Biochemist: Which surface of the target, a metal-dependent transcriptional regulator from Eubacteriales, does this antibody Fv cover?

Target: MNQADKRYLEAIYIISMRHEHTRAVDIAKKVKVTRASVSRAIKRLEEQKLICVENKSITLTKIGLEKARKVYYKQVLLEHFFAKVINVSEEVAQKDAEGIKHYISDEVCLNIQKFLLDW

Starting Fv: VH: QVQLQQWGAGLLKPSETLSLTCAVYGGSVSDVWSSWIRQPPGKGLEWIGEIYNETTTHYNPSLKSRVTISVDTSKNQFSLKLSSVTAADTAVYYCARDTVIDPFFLIENWGQGTLVTVSS VL: DVVMTQSPLSLPVTPGEPASISCRSSQSVLDDDGYNWLDWYLQKPGQSPQLLIYLASNRLSGVPDRFSGSGSGTDFTLKISRVEAEDVGVYYCMQLHYHPYTFGQGTKVEIK

Co-folded model of the target and the binder:
């Protein structure tokens, strides 16, 4: 799964936590891309069995949810660590977390999480 | 030790609505998948559908027009409704709840099963 | 729907002997990240199904090490190295890669 697909999958997860129905327009607004780009991404994600599309409503499959949650939790964890422990601005924390979350190991994230529980 | 306890009417007439409830003890219905699976007498298992966090449902296309799965987080329960039953819907119905072995959801915890018979 | 085909359908075994159950899917259950979405269940007489193996080869905690799963794509095997009396029942493979999730027809293991 490439980085662009991970971003779309994460966006679907976040929208689904707050809305009953996720549609292509909602994803386009969240990721700030064209509807044409979202349409192509939806086809790729559906082919990978990561989403279901029914009556223009988009839902995560069990597989899609597992992958989306992993990306989402890494982002949240790293933002919190950078902002609170390293004491950078929220903008820098978000940008740097976004830049490294797909490359940082699960081991490092686990130990950051353990560190934060004692902070 | 997550435990599931299920209940509902075991004898129905054709055209009635099957309604089953599953209560979860020792775990939450939130942030996991909850499923219904059925087994006709002497036959194999058939997945009915799943629900995640009241918002995401997936149903077996063979049953989709007649099935509703829902979650009641305040009671820590989930339920199955299957409308317009026929004799073909006679089966033991199981509720199931996922266990998380990060990052995977596993269909591990099963209710005791409820035999539902649709009379002719 | 993805058809899951198990063989044999009936497997009488002598206690202490090995047993092997095959499961074949009509489509590959291997995802793009290399996971095989294939689980194995045992349904003992009068009981609900119990999960043994997840993702083709991972033994669930508390499942004896005499159970092992292998295979990839479309061809999967569950092995019991030394069958015991409590291992009797119907074994099912289940694919979770495609909706609807589908089960094999079952393999009844019994002591002869």
């Amino acid at each position: 799964m490439n980085q662009a697909d991970k971003r779309y999958l994460e966006a679907i997860y976040i929208i689904s936590m707050r809305h009953e129905h996720t549609r292509a327009v909602d994803i386009a607004k969240k990721v700030k891309v064209t509807r044409a780009s979202v349409s192509r991404a939806i086809k790729r994600l559906e082919e990978q069995k990561l989403i279901c599309v029914e009556n223009k409503s988009i839902t995560l499959t069990k597989i899609g949810l597992e992958k989306a949650r992993k990306v989402y939790y890494k982002q949240v964890l790293l933002e919190h660590f950078f902002a609170k422990v390293i004491n950078v601005s929220e903008e820098v924390a978000q940008k740097d977390a976004e830049g490294i979350k797909h490359y940082i190991s699960d081991e490092v994230c686990l130990n950051i999480q353990k560190f934060l529980l004692d902070w | 030790q997550v435990q599931l306890q299920q209940w509902g009417a075991g004898l129905l007439k054709p055209s009635e609505t099957l309604s089953l409830t599953c209560a979860v003890y020792g775990g939450s219905v939130s942030d996991v998948w909850s499923s219904w699976i059925r087994q006709p007498p002497g036959k194999g298992l058939e997945w009915i559908g799943e629900i995640y966090n009241e918002t995401t449902t997936h149903y077996n296309p063979s049953l989709k027009s007649r099935v509703t799965i829902s979650v009641d987080t305040s009671k820590n329960q989930f339920s199955l409704k299957l409308s317009s039953v026929t004799a073909a819907d006679t089966a033991v119905y199981y509720c199931a709840r996922d266990t998380v072995i990060d990052p995977f959801f596993l269909i591990e915890n099963w209710g005791q099963g409820t035999l539902v018979t649709v009379s002719s | 729907d993805v058809v899951m085909t198990q063989s044999p359908l009936s497997l009488p075994v002598t206690p202490g002997e090995p047993a092997s159950i095959s499961c074949r899917s009509s489509q590959s259950v291997l995802d793009d990240d290399g996971y095989n979405w294939l689980d194995w269940y045992l349904q003992k007489p009068g009981q609900s199904p119990q999960l043994l193996i997840y993702l083709a080869s991972n033994r669930l905690s508390g499942v004896p090490d005499r159970f092992s799963g292998s295979g990839s794509g479309t061809d999967f095997t569950l092995k019991i190295s030394r069958v015991e009396a409590e291992d009797v029942g119907v074994y099912y493979c289940m694919q979770l890669h495609y909706h609807p999730y589908t089960f094999g027809q079952g393999t009844k293991v019994e002591i002869k």

Structural biologist: Mainly the target's helix from Lys62 to Arg69, where charged side chains surround Ile63 and Leu65, plus neighbouring strands and loops. Numbering runs sequentially along each chain. All structures and binding effects here are computed, not measured.

Biochemist: Judge heavy-chain Phe105Leu/light-chain Leu96Gly. The phenylalanine lies against target Lys62, Leu65, Glu66 and Arg69, its backbone hydrogen-bonding to Glu66; the light-chain leucine grazes target Lys62 and Ile63. Does binding drop?

Structural biologist: Yes, predicted binding drops steeply, so the starting design remains the running best. No reliable pose emerges. Losing the ring may matter, but the two mutations cannot be separated.

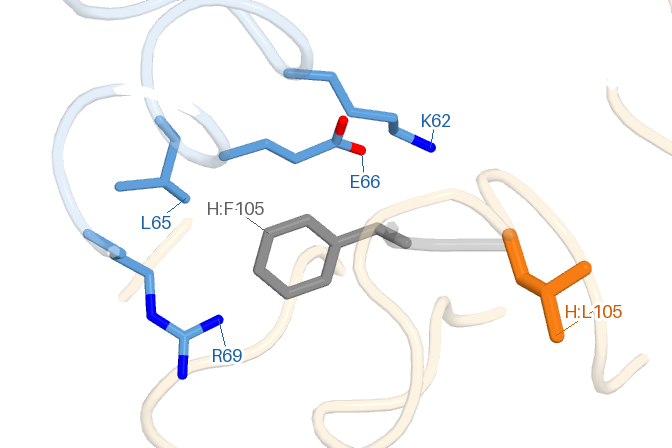
Heavy-chain Phe105Leu, overlaid on the earlier pose, with the old side chain gray, the new orange, and target Lys62, Leu65, Glu66 and Arg69 blue. Throughout, dashed lines are the polar contacts of just the one model drawn; the text goes by what most predictions agree on, which may be fewer bonds.

Biochemist: Light-chain Asp31 forms a salt bridge with target Lys67. Is Asp31Thr predicted to strengthen or weaken binding?

Structural biologist: Neither; predicted binding stays about the same, and aspartate is retained. Threonine brushes target Ile63, while heavy-chain Thr55 meets target His19. This bridge seems dispensable.

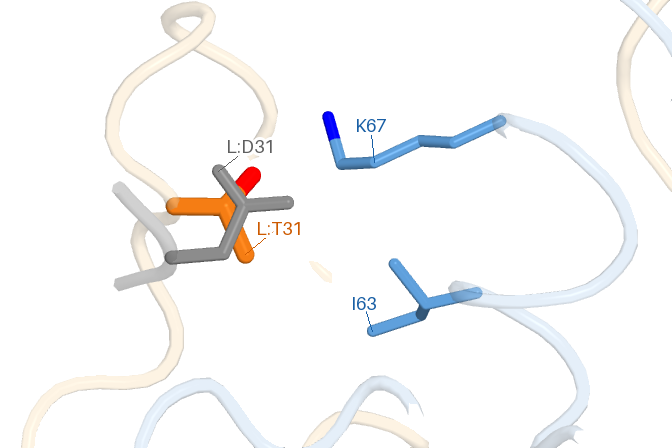
Light-chain Asp31Thr with target Ile63 and Lys67.

Biochemist: Light-chain His97 rests on target Lys49 and Ile63. Following His97Phe, how does the design compare with the running best?

Structural biologist: It is predicted to bind better and becomes the running best. Phenylalanine touches the same residues; its nonpolar ring probably better suits the isoleucine and the lysine's hydrocarbon stem.

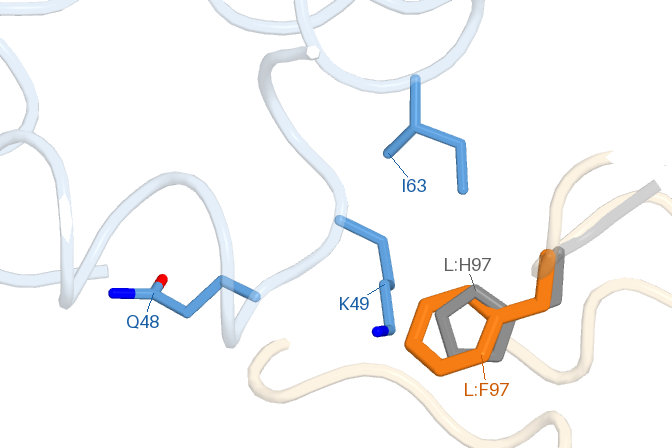
Light-chain His97Phe with target Gln48, Lys49 and Ile63.

Biochemist: Light-chain Tyr35 just reaches target Lys67. Suppose someone swaps in Tyr35Thr. Is that an upgrade?

Structural biologist: No, computationally more of a wash, and it is not kept. Threonine makes no lasting target contact, though light-chain His99 meets target Thr61. The tyrosine apparently contributes little.

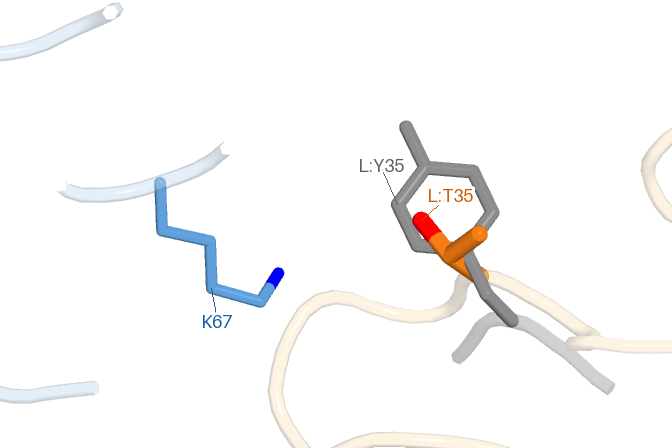
Light-chain Tyr35Thr with target Lys67.

Biochemist: Light-chain Asp33 pairs with target Lys67 and hydrogen-bonds to the target's Met1 backbone. Does binding get worse or better with Asp33Gly?

Structural biologist: Much worse, the prediction says, so aspartate stays. Glycine has no persistent hold on the target. The missing carboxylate is the likely cause, perhaps alongside a floppier loop.

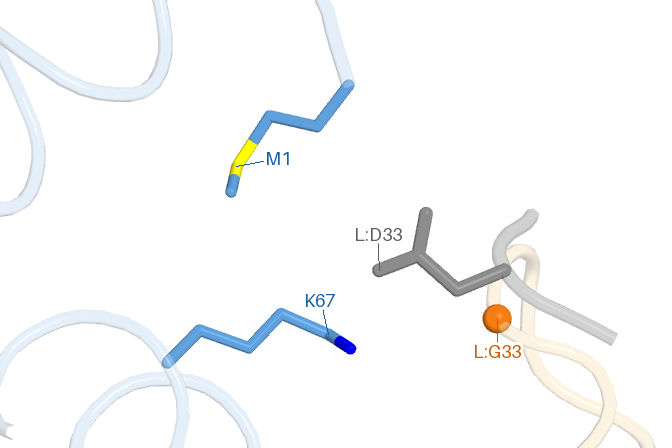
Light-chain Asp33Gly with target Met1 and Lys67.

Biochemist: Heavy-chain Asp98, in CDR-H3, makes a salt bridge to target Lys62. Judge Asp98Asn: does binding drop?

Structural biologist: Yes, computed binding drops, and the mutation is discarded. Asparagine only skims that lysine, suggesting the charge matters. Heavy-chain Phe105 also loses contacts, although heavy-chain Asp31 and Val100 gain some.

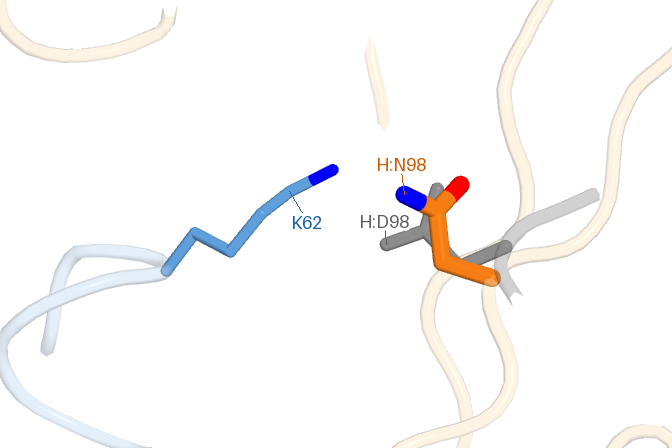
Heavy-chain Asp98Asn with target Lys62.

Biochemist: Back to light-chain Tyr35, at the fringe of target Lys67. Should Tyr35Gln strengthen or weaken binding?

Structural biologist: Neither; predicted binding is similar, so tyrosine remains. Glutamine hydrogen-bonds to that lysine, but a salt bridge between heavy-chain Glu50 and target Lys62 disappears, possibly cancelling any gain.

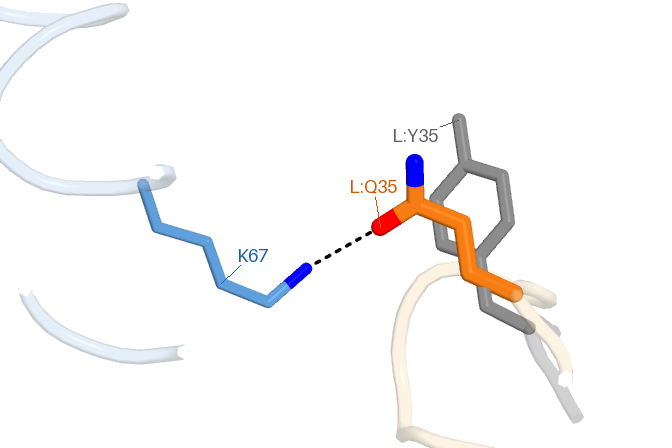
Light-chain Tyr35Gln with target Lys67.

Biochemist: Heavy-chain His58 touches Cys52 and hydrogen-bonds to Thr59 on the target's strands; light-chain Tyr98 leans on target Lys49. Following heavy-chain His58Ala/light-chain Tyr98Lys, how does binding compare?

Structural biologist: It is predicted to be far worse than for the running best, which stands. Without a trustworthy pose, the cause is uncertain: alanine cannot make that hydrogen bond, and the new lysine could repel the target's.

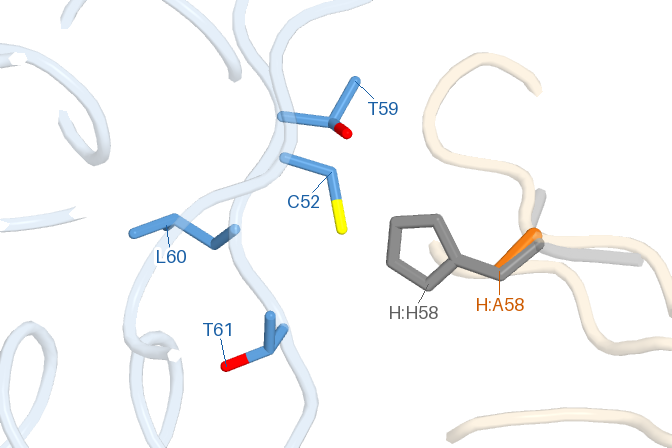
Heavy-chain His58Ala with target Cys52, Thr59, Leu60 and Thr61.

Biochemist: Suppose heavy-chain Asp98Glu/light-chain Tyr98Leu replaces the partners of target Lys62 and Lys49, respectively. Is that an upgrade?

Structural biologist: No, a large predicted downgrade, so neither is kept. Leucine still meets target Lys49, but glutamate pairs with target Arg69 instead, and heavy-chain Phe104 and Phe105 lose some packing. The longer acid may unsettle CDR-H3, though the leucine could share the blame.

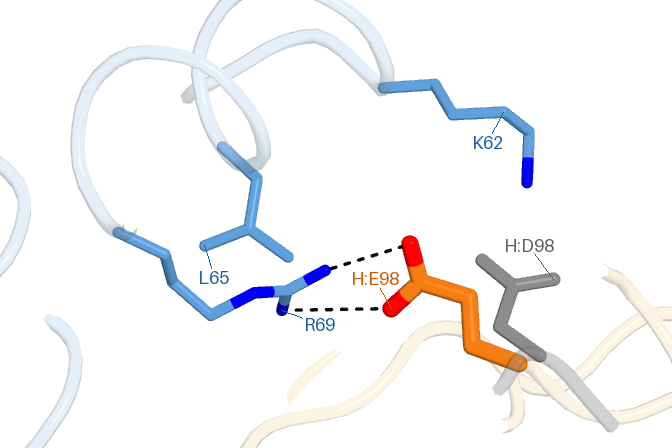
Heavy-chain Asp98Glu, with the old binder overlaid on the new pose, beside target Lys62, Leu65 and Arg69.

Biochemist: Does binding get worse or better when light-chain Asp31Ile replaces that position's bridge to target Lys67?

Structural biologist: Worse, by prediction, and it is set aside. Isoleucine settles against target Ile63, while light-chain Asp33 loses its hydrogen bond to target Met1. Since threonine is tolerated here, I suspect greasy bulk shifting the loop rather than lost charge alone.

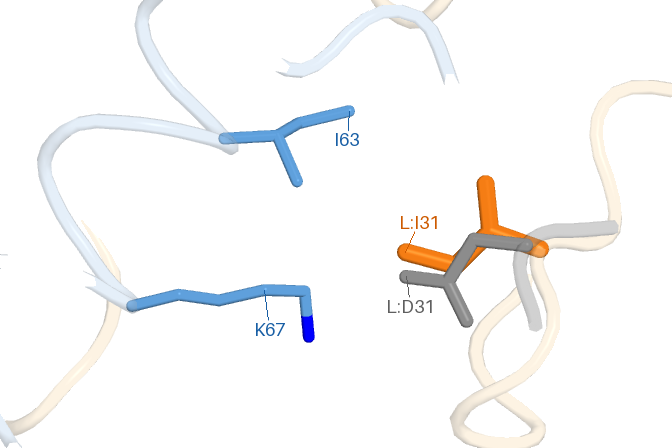
Light-chain Asp31Ile with target Ile63 and Lys67.

Biochemist: Heavy-chain Tyr52, in CDR-H2, sits against target Leu65. Is Tyr52Leu expected to strengthen or weaken binding?

Structural biologist: It is expected to weaken it greatly, so tyrosine stays. Leucine keeps that contact, but heavy-chain Phe105 releases target Glu66 and light-chain Asp33 releases target Met1. Despite some new packing elsewhere, the Fv may seat less well without the ring.

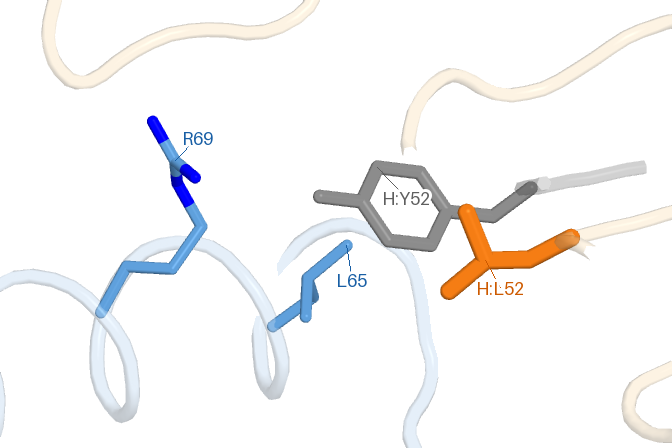
Heavy-chain Tyr52Leu with target Leu65 and Arg69.

Biochemist: Heavy-chain Pro103 has only a glancing contact with target Glu66. How does Pro103Phe compare with the running best?

Structural biologist: Its modelled binding is better, and it is carried forward. Phenylalanine reaches target Arg69, Lys70 and Tyr73, probably burying more of the helix by covering two long basic side chains and an aromatic ring.

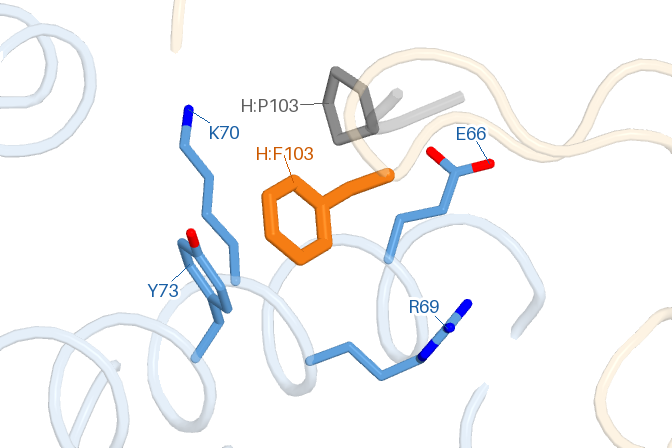
Heavy-chain Pro103Phe with target Glu66, Arg69, Lys70 and Tyr73.

Biochemist: Heavy-chain Trp33, in CDR-H1, covers target Thr61, Lys62 and Leu65. Would swapping in Trp33Arg be an upgrade?

Structural biologist: No, a predicted downgrade, and it is not adopted. Arginine still touches target Lys62 and Leu65, but that lysine loses its bridges to heavy-chain Glu50 and Asp98, plausibly because of the extra positive charge. Heavy-chain Phe103 also trades target Arg69 for target Asp106 and Leu110.

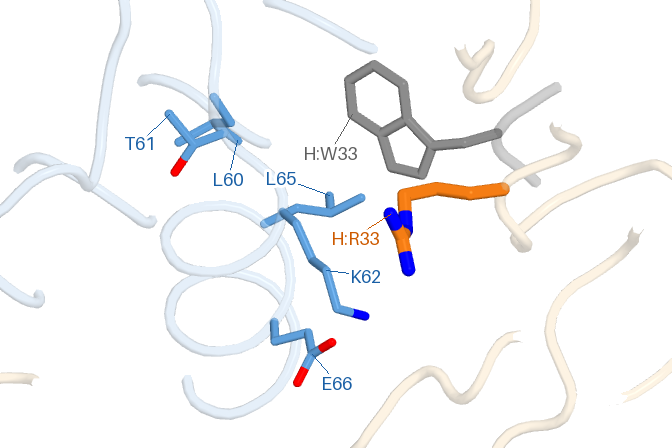
Heavy-chain Trp33Arg with target Leu60, Thr61, Lys62, Leu65 and Glu66.

Biochemist: Light-chain Asp32 contacts target Gln48, and light-chain Trp37 lies over target Ile63 and Glu66. Does binding get worse or better with Asp32Ser/Trp37Arg?

Structural biologist: Better, the prediction says, making this the running best. Serine adds a hydrogen bond to target Gln48. Arginine stays against target Ile63 and pairs with target Glu66, despite approaching the target's positive Lys67. Either mutation, or both, could explain the gain.

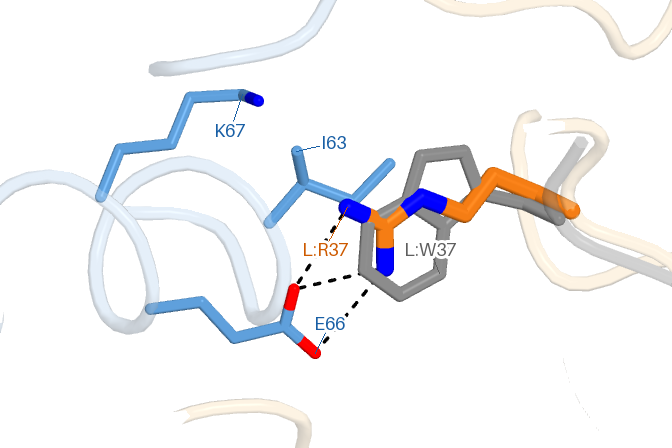
Light-chain Trp37Arg with target Ile63, Glu66 and Lys67.

Biochemist: Heavy-chain Ile107 scarcely reaches target Lys62. Judge Ile107Ser: does binding drop?

Structural biologist: Yes, predicted binding drops, so isoleucine stays. Serine's contact is just as faint, which explains little. The effect may be indirect: light-chain Ser32 loses target Gln48, and light-chain Asp33 loses target Met1 while gaining packing against target Lys67.

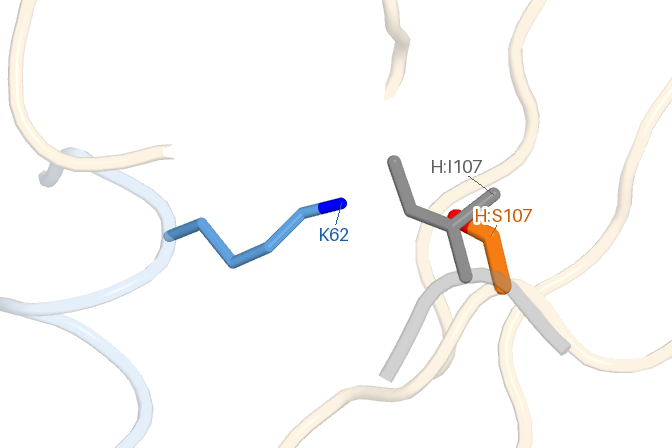
Heavy-chain Ile107Ser with target Lys62.

Biochemist: Which design is best overall?

Structural biologist: The one combining heavy-chain Pro103Phe with light-chain Asp32Ser/Trp37Arg/His97Phe. It is predicted to bind far better than the start, with a confidently modelled interface.

Final Fv: VH: QVQLQQWGAGLLKPSETLSLTCAVYGGSVSDVWSSWIRQPPGKGLEWIGEIYNETTTHYNPSLKSRVTISVDTSKNQFSLKLSSVTAADTAVYYCARDTVIDFFFLIENWGQGTLVTVSS VL: DVVMTQSPLSLPVTPGEPASISCRSSQSVLDSDGYNRLDWYLQKPGQSPQLLIYLASNRLSGVPDRFSGSGSGTDFTLKISRVEAEDVGVYYCMQLFYHPYTFGQGTKVEIK

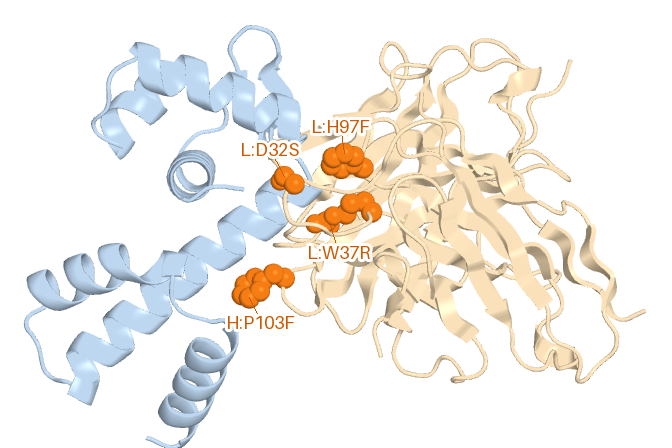
The final complex, with the target pale blue, the binder pale orange and side chains that differ from the start as orange spheres.

Biochemist: What does this target want from a binder?

Structural biologist: The predictions favor aromatic rings along its helix: heavy-chain Trp33 and Tyr52 around target Leu65, heavy-chain Phe103 by target Tyr73, and light-chain Phe97 by target Ile63. They also favor acids facing its lysines, especially heavy-chain Asp98 at target Lys62 and light-chain Asp33 at target Lys67.

Light-chain Ser32 and Arg37 are favored as a pair, offering polar partners to target Gln48 and Glu66. Heavy-chain His58 and Phe105 and light-chain Tyr98 look worth keeping, though none is mutated alone. Light-chain position 35 is tolerant.

The predictions argue against arginine beside target Lys62, isoleucine at light-chain 31, serine at heavy-chain 107, and leucine in place of heavy-chain Tyr52, even though it preserves the local contact.